Q: The target is an acyl-CoA thioester hydrolase from Halobacteria, with this sequence: MSDDFEYETELQVRFADIDAMGHVNNATYATYLEQARVDYYADVLGVGLDDIDTVLVNLQIDYRHEITLDDETVTVAMGVTSIGESSVTVDYEVRAGDHVAATAETTQVYVDPDEGASRPLPETWVEKMEARRDE

The starting design is a 90-residue minibinder: GHMELMGTIYVDGRDSRSNVIAVVGVDASQLEAWVRSPRGRRYLRAFYAIVRKSEAEIRADYGDRVSVTYEAFFPDEDVSIPLDVEALLR

Co-folded model of the target and the binder:
């Protein structure tokens, strides 16, 4: 299941991402996951940043291999593993060069941006996410 | 703002896994009261259970090479406060 990824996006490794040891700072891995989610919303759901009203409620990252500036890019693979009433669980694989740099899982909850309360996912989002998984 | 409860599991001093749970409506000045509140204690118990499960999974492979830290991070304030979650839950 975690190896079945229906979406990929490529991100730049930036000089600002690199710590004193010459590797991408571990905190930046979560940033790569976040950017991959933004890309997914745009490409798969047709939803821009102004309309993304989700809260990350859970994150797990397994660090497997460092990423360096010489890698130039990372590929983040994403697979939606669970769609709840108001939540989406996503598995990730962060790839650099010929190896897996990290695996991860996140859960996001769709919320009212003013009140912060959870609200049901739009049916059109669910339909598009399910359609993408079935491709 | 919000608070992020973060547990990090290390093998030989290197990050192996992080677990993060977000808590809306808590800033750094509220942390001490929050950890004593019924809501805060429910979140800490759930968070601790998640990190303990991760620790057990990794310790099965690596034994005594494993260590764990807990912290509360406040992104809007750029503040990180170490937590002794086990002491808080006793």
């Amino acid at each position: 299941m975690s190896d079945d990824f229906e979406y990929e996006t490529e991100l730049q490794v930036r000089f600002a991402d690199i710590d004193a040891m010459g590797h991408v700072n571990n905190a930046t891995y979560a940033t790569y996951l976040e950017q991959a989610r933004v890309d997914y919303y745009a490409d798969v759901l047709g939803v821009g940043l102004d309309d993304i009203d989700t809260v990350l409620v859970n994150l797990q990252i397994d660090y497997r291999h460092e990423i360096t500036l010489d890698d130039e890019t990372v590929t983040v693979a994403m697979g939606v593993t669970s769609i709840g009433e108001s939540s989406v669980t996503v598995d990730y694989e962060v790839r650099a060069g010929d190896h897996v740099a990290a695996t991860a899982e996140t859960t996001q909850v769709y919320v009212d941006p003013d009140e912060g309360a959870s609200r049901p996912l739009p049916e059109t989002w669910v339909e598009k996410m399910e359609a993408r998984r079935d491709e | 703002g919000h608070m992020e409860l973060m547990g990090t599991i290390y093998v030989d001093g290197r990050d192996s896994r992080s677990n993060v749970i977000a808590v809306v409506g808590v800033d750094a000045s509220q942390l001490e009261a929050w950890v004593r509140s019924p809501r805060g204690r429910r979140y800490l118990r759930a968070f601790y259970a998640i990190v303990r499960k991760s620790e057990a999974e990794i310790r099965a492979d690596y034994g005594d090479r494993v260590s764990v830290t807990y912290e509360a991070f406040f992104p809007d304030e750029d503040v990180s406060i170490p937590l002794d979650v086990e002491a808080l839950l006793r």

Where does it sit on the target?

A: Its second strand pairs with the target strand carrying Leu59 to Tyr63, beside a target helix bearing Asn26. All structures and changes in binding here are computed by a model that judges predicted interfaces, and none is measured.

Q: The first candidate changes binder Ile21, which only grazes target Val57 and Asn58, to Leu. What happens?

A: The modelled interface is essentially unchanged, so Ile21 stays. Leucine grazes the same residues, probably too lightly for its shape to matter.

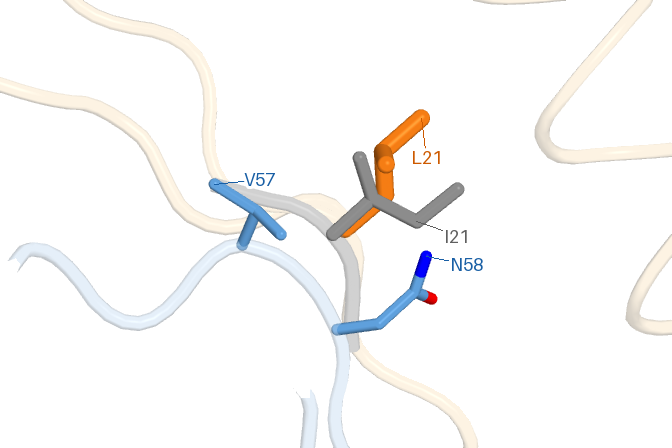
Ile21 to Leu near target Val57 and Asn58, with the old side chain gray, the new one orange and target residues blue. Only one of the repeated predictions is pictured each time, with dashes for its possible hydrogen bonds; the text follows the consensus of the predictions, so the two can differ.

Q: What about Ala22 to Glu? The alanine hardly reaches target Leu56 and Val57.

A: The modelled interface improves, and this becomes the working design, the base for further edits. Glu22 lies against target Leu56 and hydrogen-bonds to its backbone, including a backbone-to-backbone bond that probably extends the strand pairing.

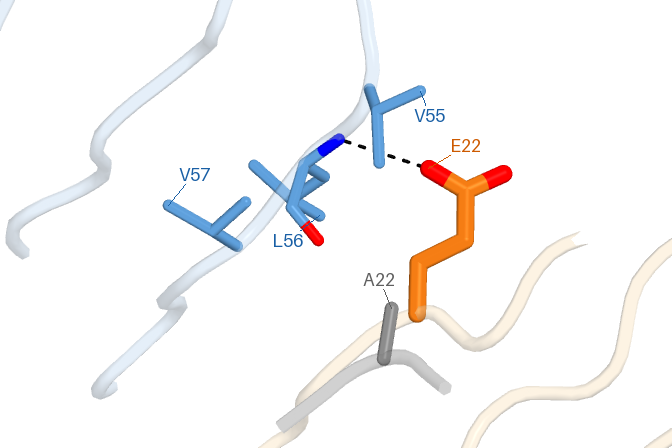
Ala22 to Glu beside target Val55, Leu56 and Val57.

Q: Next come Asp15 to Pro, Ser16 to Lys and Val24 to Pro. Asp15 touches target Asn26 and Tyr63, hydrogen-bonding to the former; Ser16 pairs with Tyr63's backbone; binder Val24 rests on target Val55.

A: Together they improve the modelled interface, and all three are kept. The contacts persist, except for the bond to target Asn26. Proline may stiffen the strand's ends, but the contacts don't explain the gain, and no single edit can be credited.

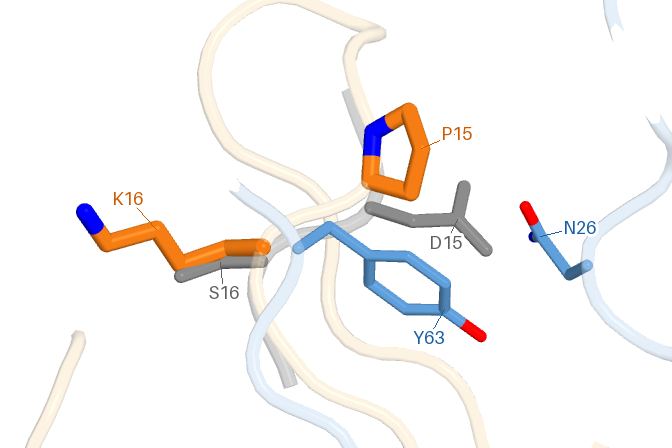
Asp15 to Pro and Ser16 to Lys, with target Asn26 and Tyr63.

Q: Binder Arg17 lies against target Gln60 and forms a salt bridge with Asp62. What if it becomes Lys?

A: The modelled interface deteriorates, so Arg17 stays. Lysine hydrogen-bonds to target Gln60, but the salt bridge goes, as does binder Asn19's bond to Gln60. Positive charge alone seems insufficient without arginine's reach and forked tip.

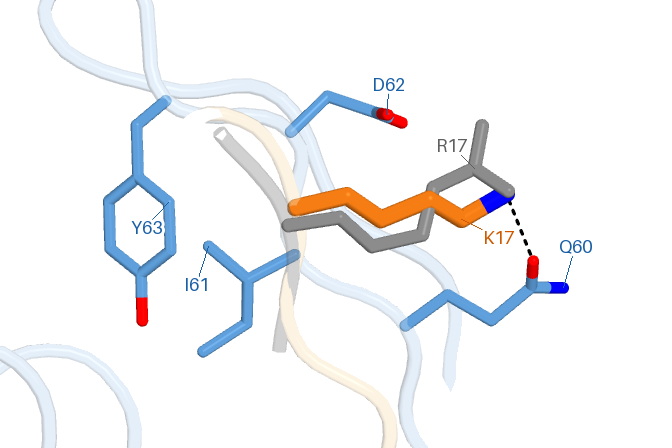
Arg17 to Lys opposite target Gln60 to Tyr63.

Q: How about Lys16 to Leu, Val20 to Leu and Ser54 to Tyr? Lys16 pairs with target Tyr63, Val20 pairs with and presses against target Leu59, and Ser54, on a binder helix, skims target Gln60.

A: This candidate is set aside because the modelled interface deteriorates. The new residues keep those contacts, but binder Asn19 loses its bond to target Gln60. Which edit is responsible is unclear.

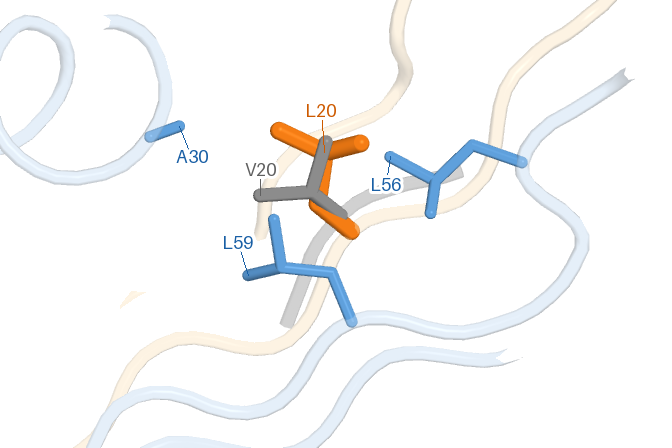
Val20 to Leu among target Ala30, Leu56 and Leu59.

Q: Binder Ser18 pairs with target Ile61's backbone, and touches and hydrogen-bonds to Tyr63. What does Ser18 to Trp do?

A: The modelled interface holds about level, and Ser18 stays. Tryptophan keeps the pairing and spreads over target Ala27, Ala30, Leu59, Ile61 and Tyr63. That added burial may be offset by losing the Tyr63 hydrogen bond and binder Phe73's contact with target Ala27.

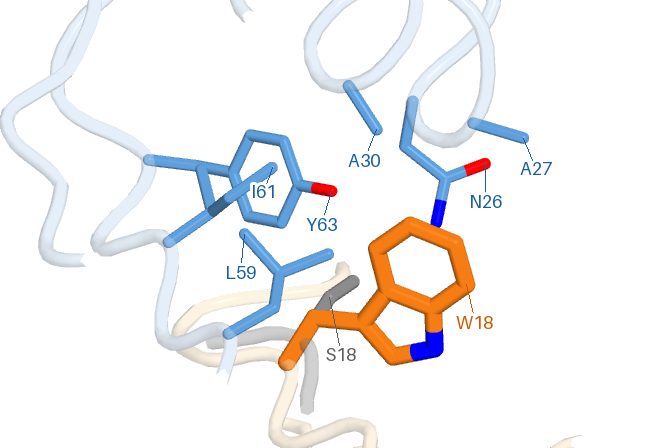
Ser18 to Trp amid target Ala27, Ala30, Leu59, Ile61 and Tyr63.

Q: And Pro15 to Leu with Phe73 to Met? Pro15 sits against target Asn26 and Tyr63, and Phe73, on the binder's third strand, against target Ala27.

A: The modelled interface improves, and both join the working design. They keep the same partners, while binder Thr8 and Glu71 gain hydrogen bonds to target Asn26. The pair may let the binder's sheet settle better against the target helix.

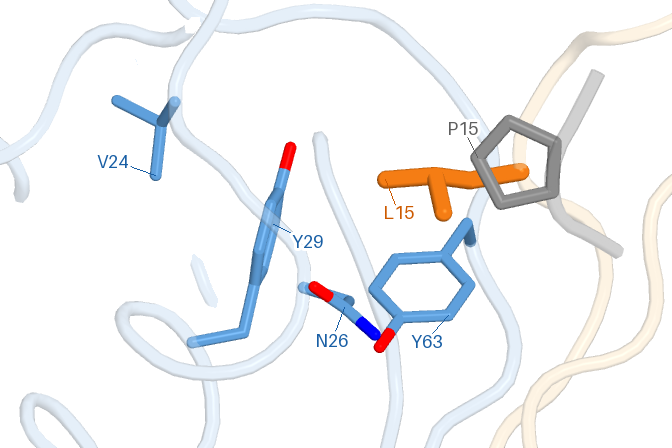
Pro15 to Leu near target Val24, Asn26, Tyr29 and Tyr63.

Q: Binder Glu22 now touches target Val55 and Leu56, bonding to the latter's backbone. What about Glu22 to Phe?

A: The modelled interface deteriorates sharply, so Glu22 remains. Phenylalanine touches target Leu56 and Asn58, and its backbone bond moves to Val57. Binder Met6 and Thr8 lose contacts with the target helix, suggesting that the ring shifts the sheet.

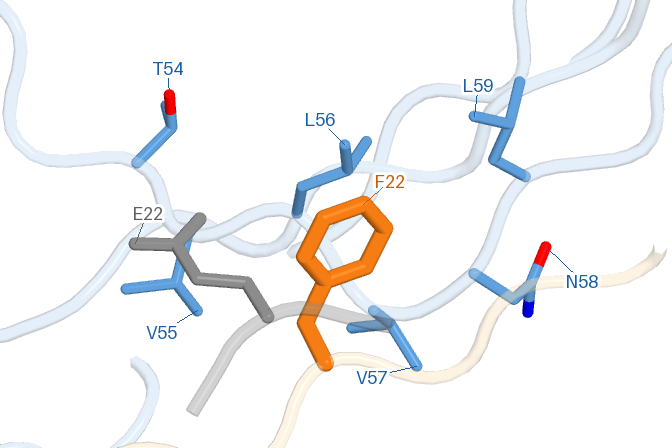
Glu22 to Phe along target Thr54 to Leu59.

Q: Suppose Val20 to Met comes with Glu22 to Leu, where the old residues pair with target Leu59 and Leu56, respectively?

A: There is a large deterioration in the modelled interface, and neither is kept. Met20 adds contact with target Leu56, but Leu22 loses the hydrogen bonds and scarcely meets the strand. Binder Met6 and Glu71 also lose helix contacts. Removing the glutamate plausibly contributes, though its effect isn't isolated.

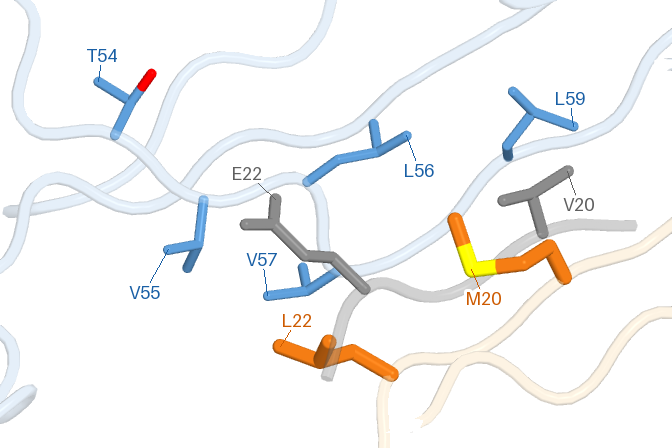
Val20 to Met and Glu22 to Leu, facing target Val55, Leu56, Val57 and Leu59.

Q: Another candidate combines Ser18 to Trp, Val20 to Phe and Ile21 to Met. On the target, Ser18 bonds to Ile61 and Tyr63, Val20 pairs with Leu59, and Ile21 brushes Leu56 and Val57.

A: The modelled interface deteriorates greatly, and the working design stands. Trp18 reaches target Asn26 and Ala27, Phe20 target Leu56, and Met21 target Val57. However, the hydrogen bond from position 18 to Tyr63 goes, and binder Met6 and Thr8 lose their helix contacts. The combined bulk may prop the sheet away.

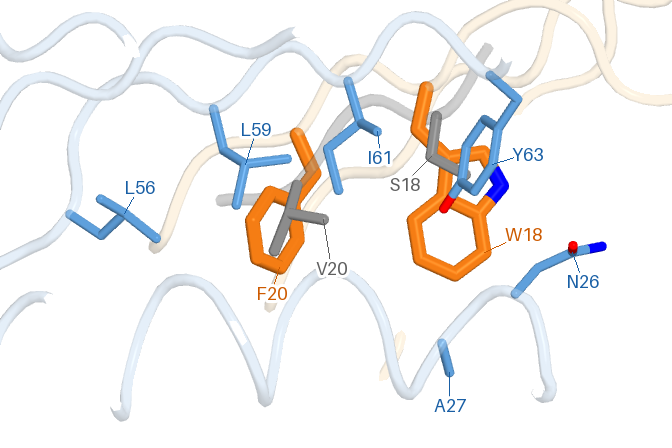
Ser18 to Trp and Val20 to Phe, with target Asn26, Ala27, Leu56, Leu59, Ile61 and Tyr63.

Q: What of Tyr10 to Thr with Arg14 to Ser? Tyr10 grazes target Asn26, and Arg14 forms a salt bridge with target Glu66.

A: With these the modelled interface deteriorates, so both are dropped. Neither new residue holds a consistent target contact, and binder Met6 and Glu71 each lose a helix contact. The missing salt bridge is a likely cause, though the edits come together.

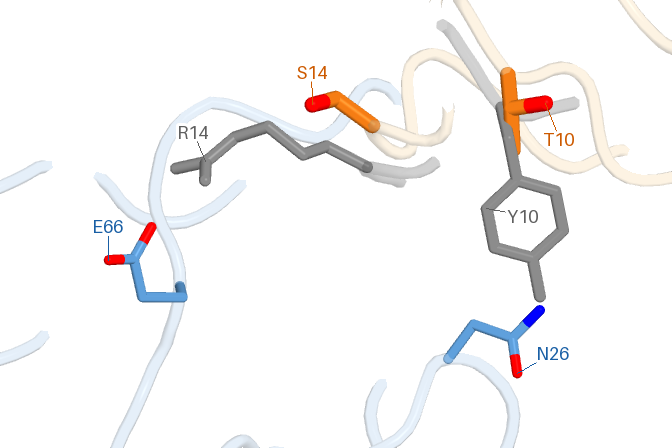
Arg14 to Ser and Tyr10 to Thr, with target Asn26 and Glu66.

Q: And Ser18 to Gln with Pro24 to Lys? Ser18 bonds to target Ile61 and Tyr63, while Pro24 rests on target Val55.

A: The modelled interface deteriorates, and neither is carried forward. Those contacts survive and binder Ile21 gains one with target Val57, but binder Met6 and Thr8 lose their hold on the helix. The longer side chains may alter how the sheet sits.

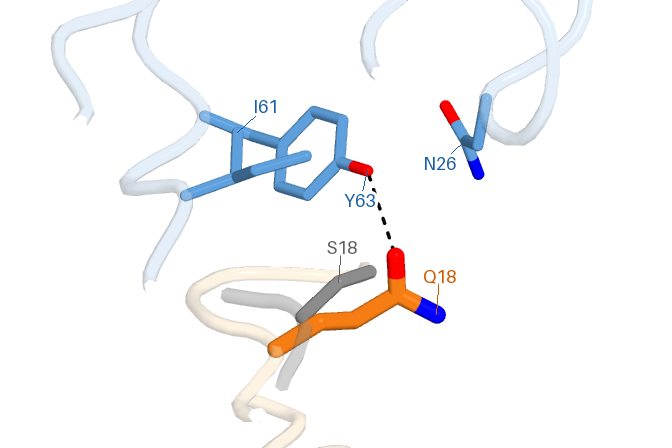
Ser18 to Gln near target Asn26, Ile61 and Tyr63.

Q: How does Arg17 to Val fare, given the arginine's contacts with target Gln60 and Asp62?

A: It makes the modelled interface deteriorate, so Arg17 is retained. Valine suits strands and still touches target Gln60, but it cannot form the salt bridge to Asp62, which probably explains the loss.

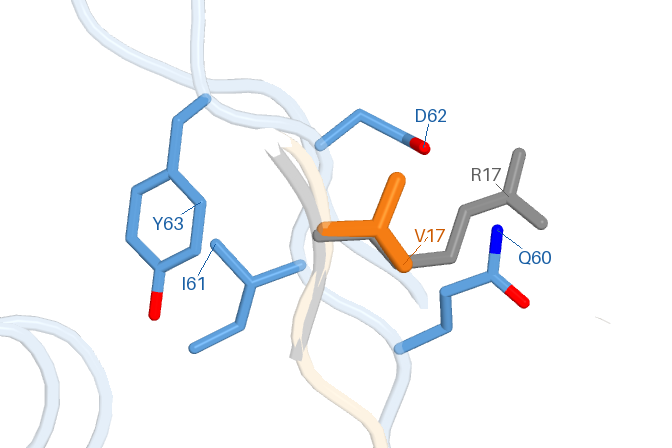
Arg17 to Val across from target Gln60 to Tyr63.

Q: What about Tyr10 to Phe, on the binder's first strand, where the tyrosine just brushes target Asn26?

A: The modelled interface hardly changes, and Tyr10 stays. Phenylalanine makes no lasting target contact, so the tyrosine's hydroxyl appears to add little.

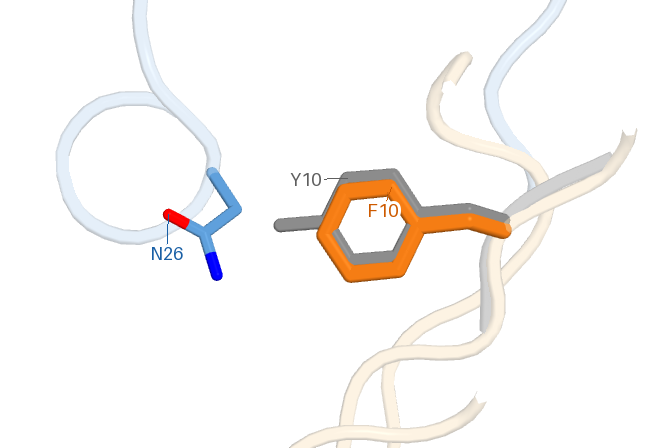
Tyr10 to Phe, with target Asn26.

Q: Next is Arg17 to Leu with Val20 to Thr. Arg17 meets target Gln60 and Asp62, and Val20 meets target Leu59.

A: The modelled interface deteriorates markedly, and both are discarded. Contacts with target Gln60 and Leu59 persist, but position 17 loses its salt bridge. Binder Lys16 picks up target Asp62 and binder Ser54 bonds to target Gln60, while binder Met6 and Thr8 lose helix contacts. Placing a polar hydroxyl beside leucine may compound the loss of arginine.

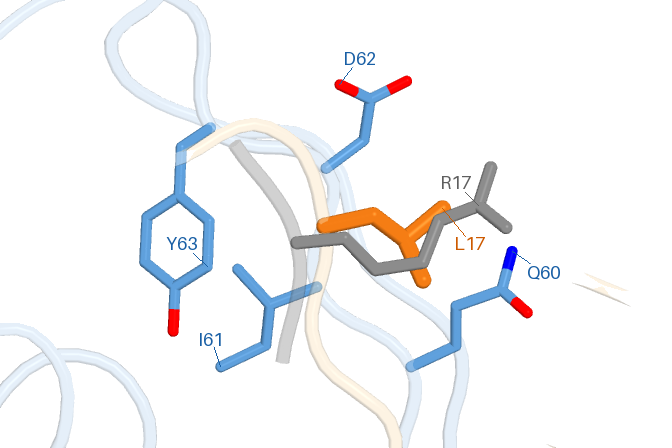
Arg17 to Leu beside target Gln60 to Tyr63.

Q: What follows from Lys16 to Gly, Arg17 to Glu and Ser18 to Gln? The old residues span target Gln60 to Tyr63, with backbone bonds and the salt bridge.

A: The modelled interface deteriorates severely, and none is adopted. The binder can't be placed reliably, so its new contacts are unknown. Glycine may loosen the strand, and glutamate may repel target Asp62.

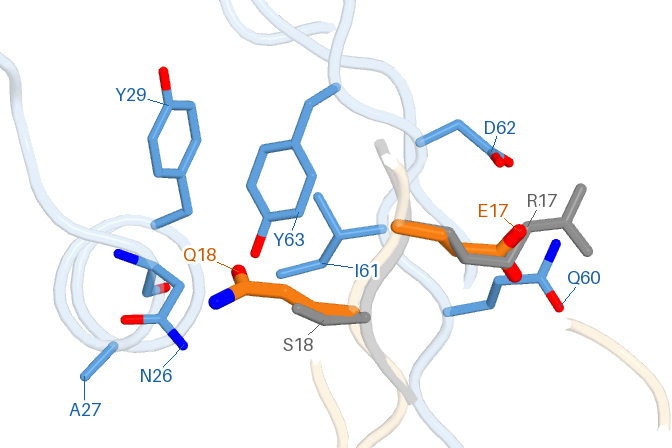
Ser18 to Gln and Arg17 to Glu, laid onto the working design's pose, near target Asn26 and Gln60 to Tyr63.

Q: And Val20 to Tyr alone, where the valine pairs with and leans on target Leu59?

A: The modelled interface deteriorates, so Val20 stays. Tyrosine keeps those contacts and reaches target Ala30, but binder Met6 loses target Ala27 and binder Glu71 loses its bond to target Asn26. The ring is probably too large for this space.

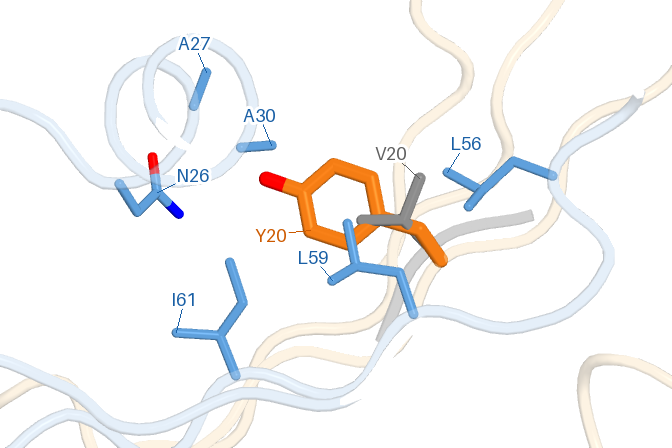
Val20 to Tyr among target Asn26, Ala27, Ala30 and Leu59.

Q: Which candidate is best overall?

A: The one that differs from the start by Asp15 to Leu, Ser16 to Lys, Ala22 to Glu, Val24 to Pro and Phe73 to Met. Its modelled interface is greatly improved over the start and is predicted with confidence. Its sequence is: GHMELMGTIYVDGRLKRSNVIEVPGVDASQLEAWVRSPRGRRYLRAFYAIVRKSEAEIRADYGDRVSVTYEAMFPDEDVSIPLDVEALLR

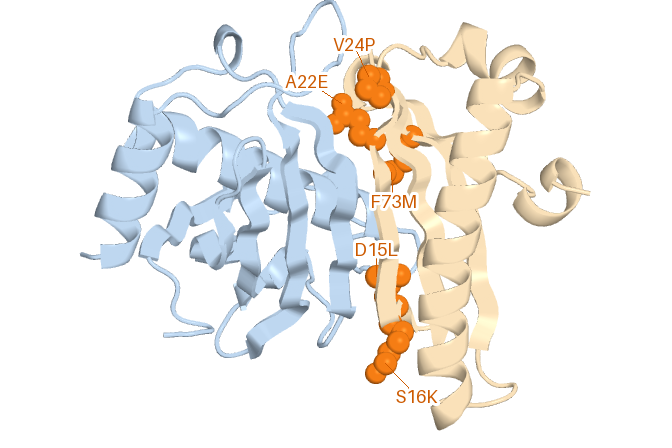
The whole final complex, with the target pale blue, the binder pale orange and side chains that differ from the start as orange spheres.

Q: So what does this target want from a binder?

A: The predictions favor a strand whose positions 16, 18, 20 and 22 pair with the backbones of target Tyr63, Ile61, Leu59 and Leu56. Along it, they favor glutamate at 22 for hydrogen bonding, arginine at 17 for target Asp62, a compact valine at 20 and probably arginine at 14 for target Glu66. Serine suits 18, although tryptophan alone does about as well. Binder Leu15, Lys16, Pro24 and Met73 are supported only in combination.

The predictions disfavor hydrophobic replacements for binder Glu22, shorter side chains at 17 and extra bulk at 20, while conservative edits at 10 and 21 matter little. Many poorer candidates lose contacts from binder Met6, Thr8 or Glu71 to target Asn26 and Ala27, so the favored design pairs with the strand while keeping its sheet against that helix.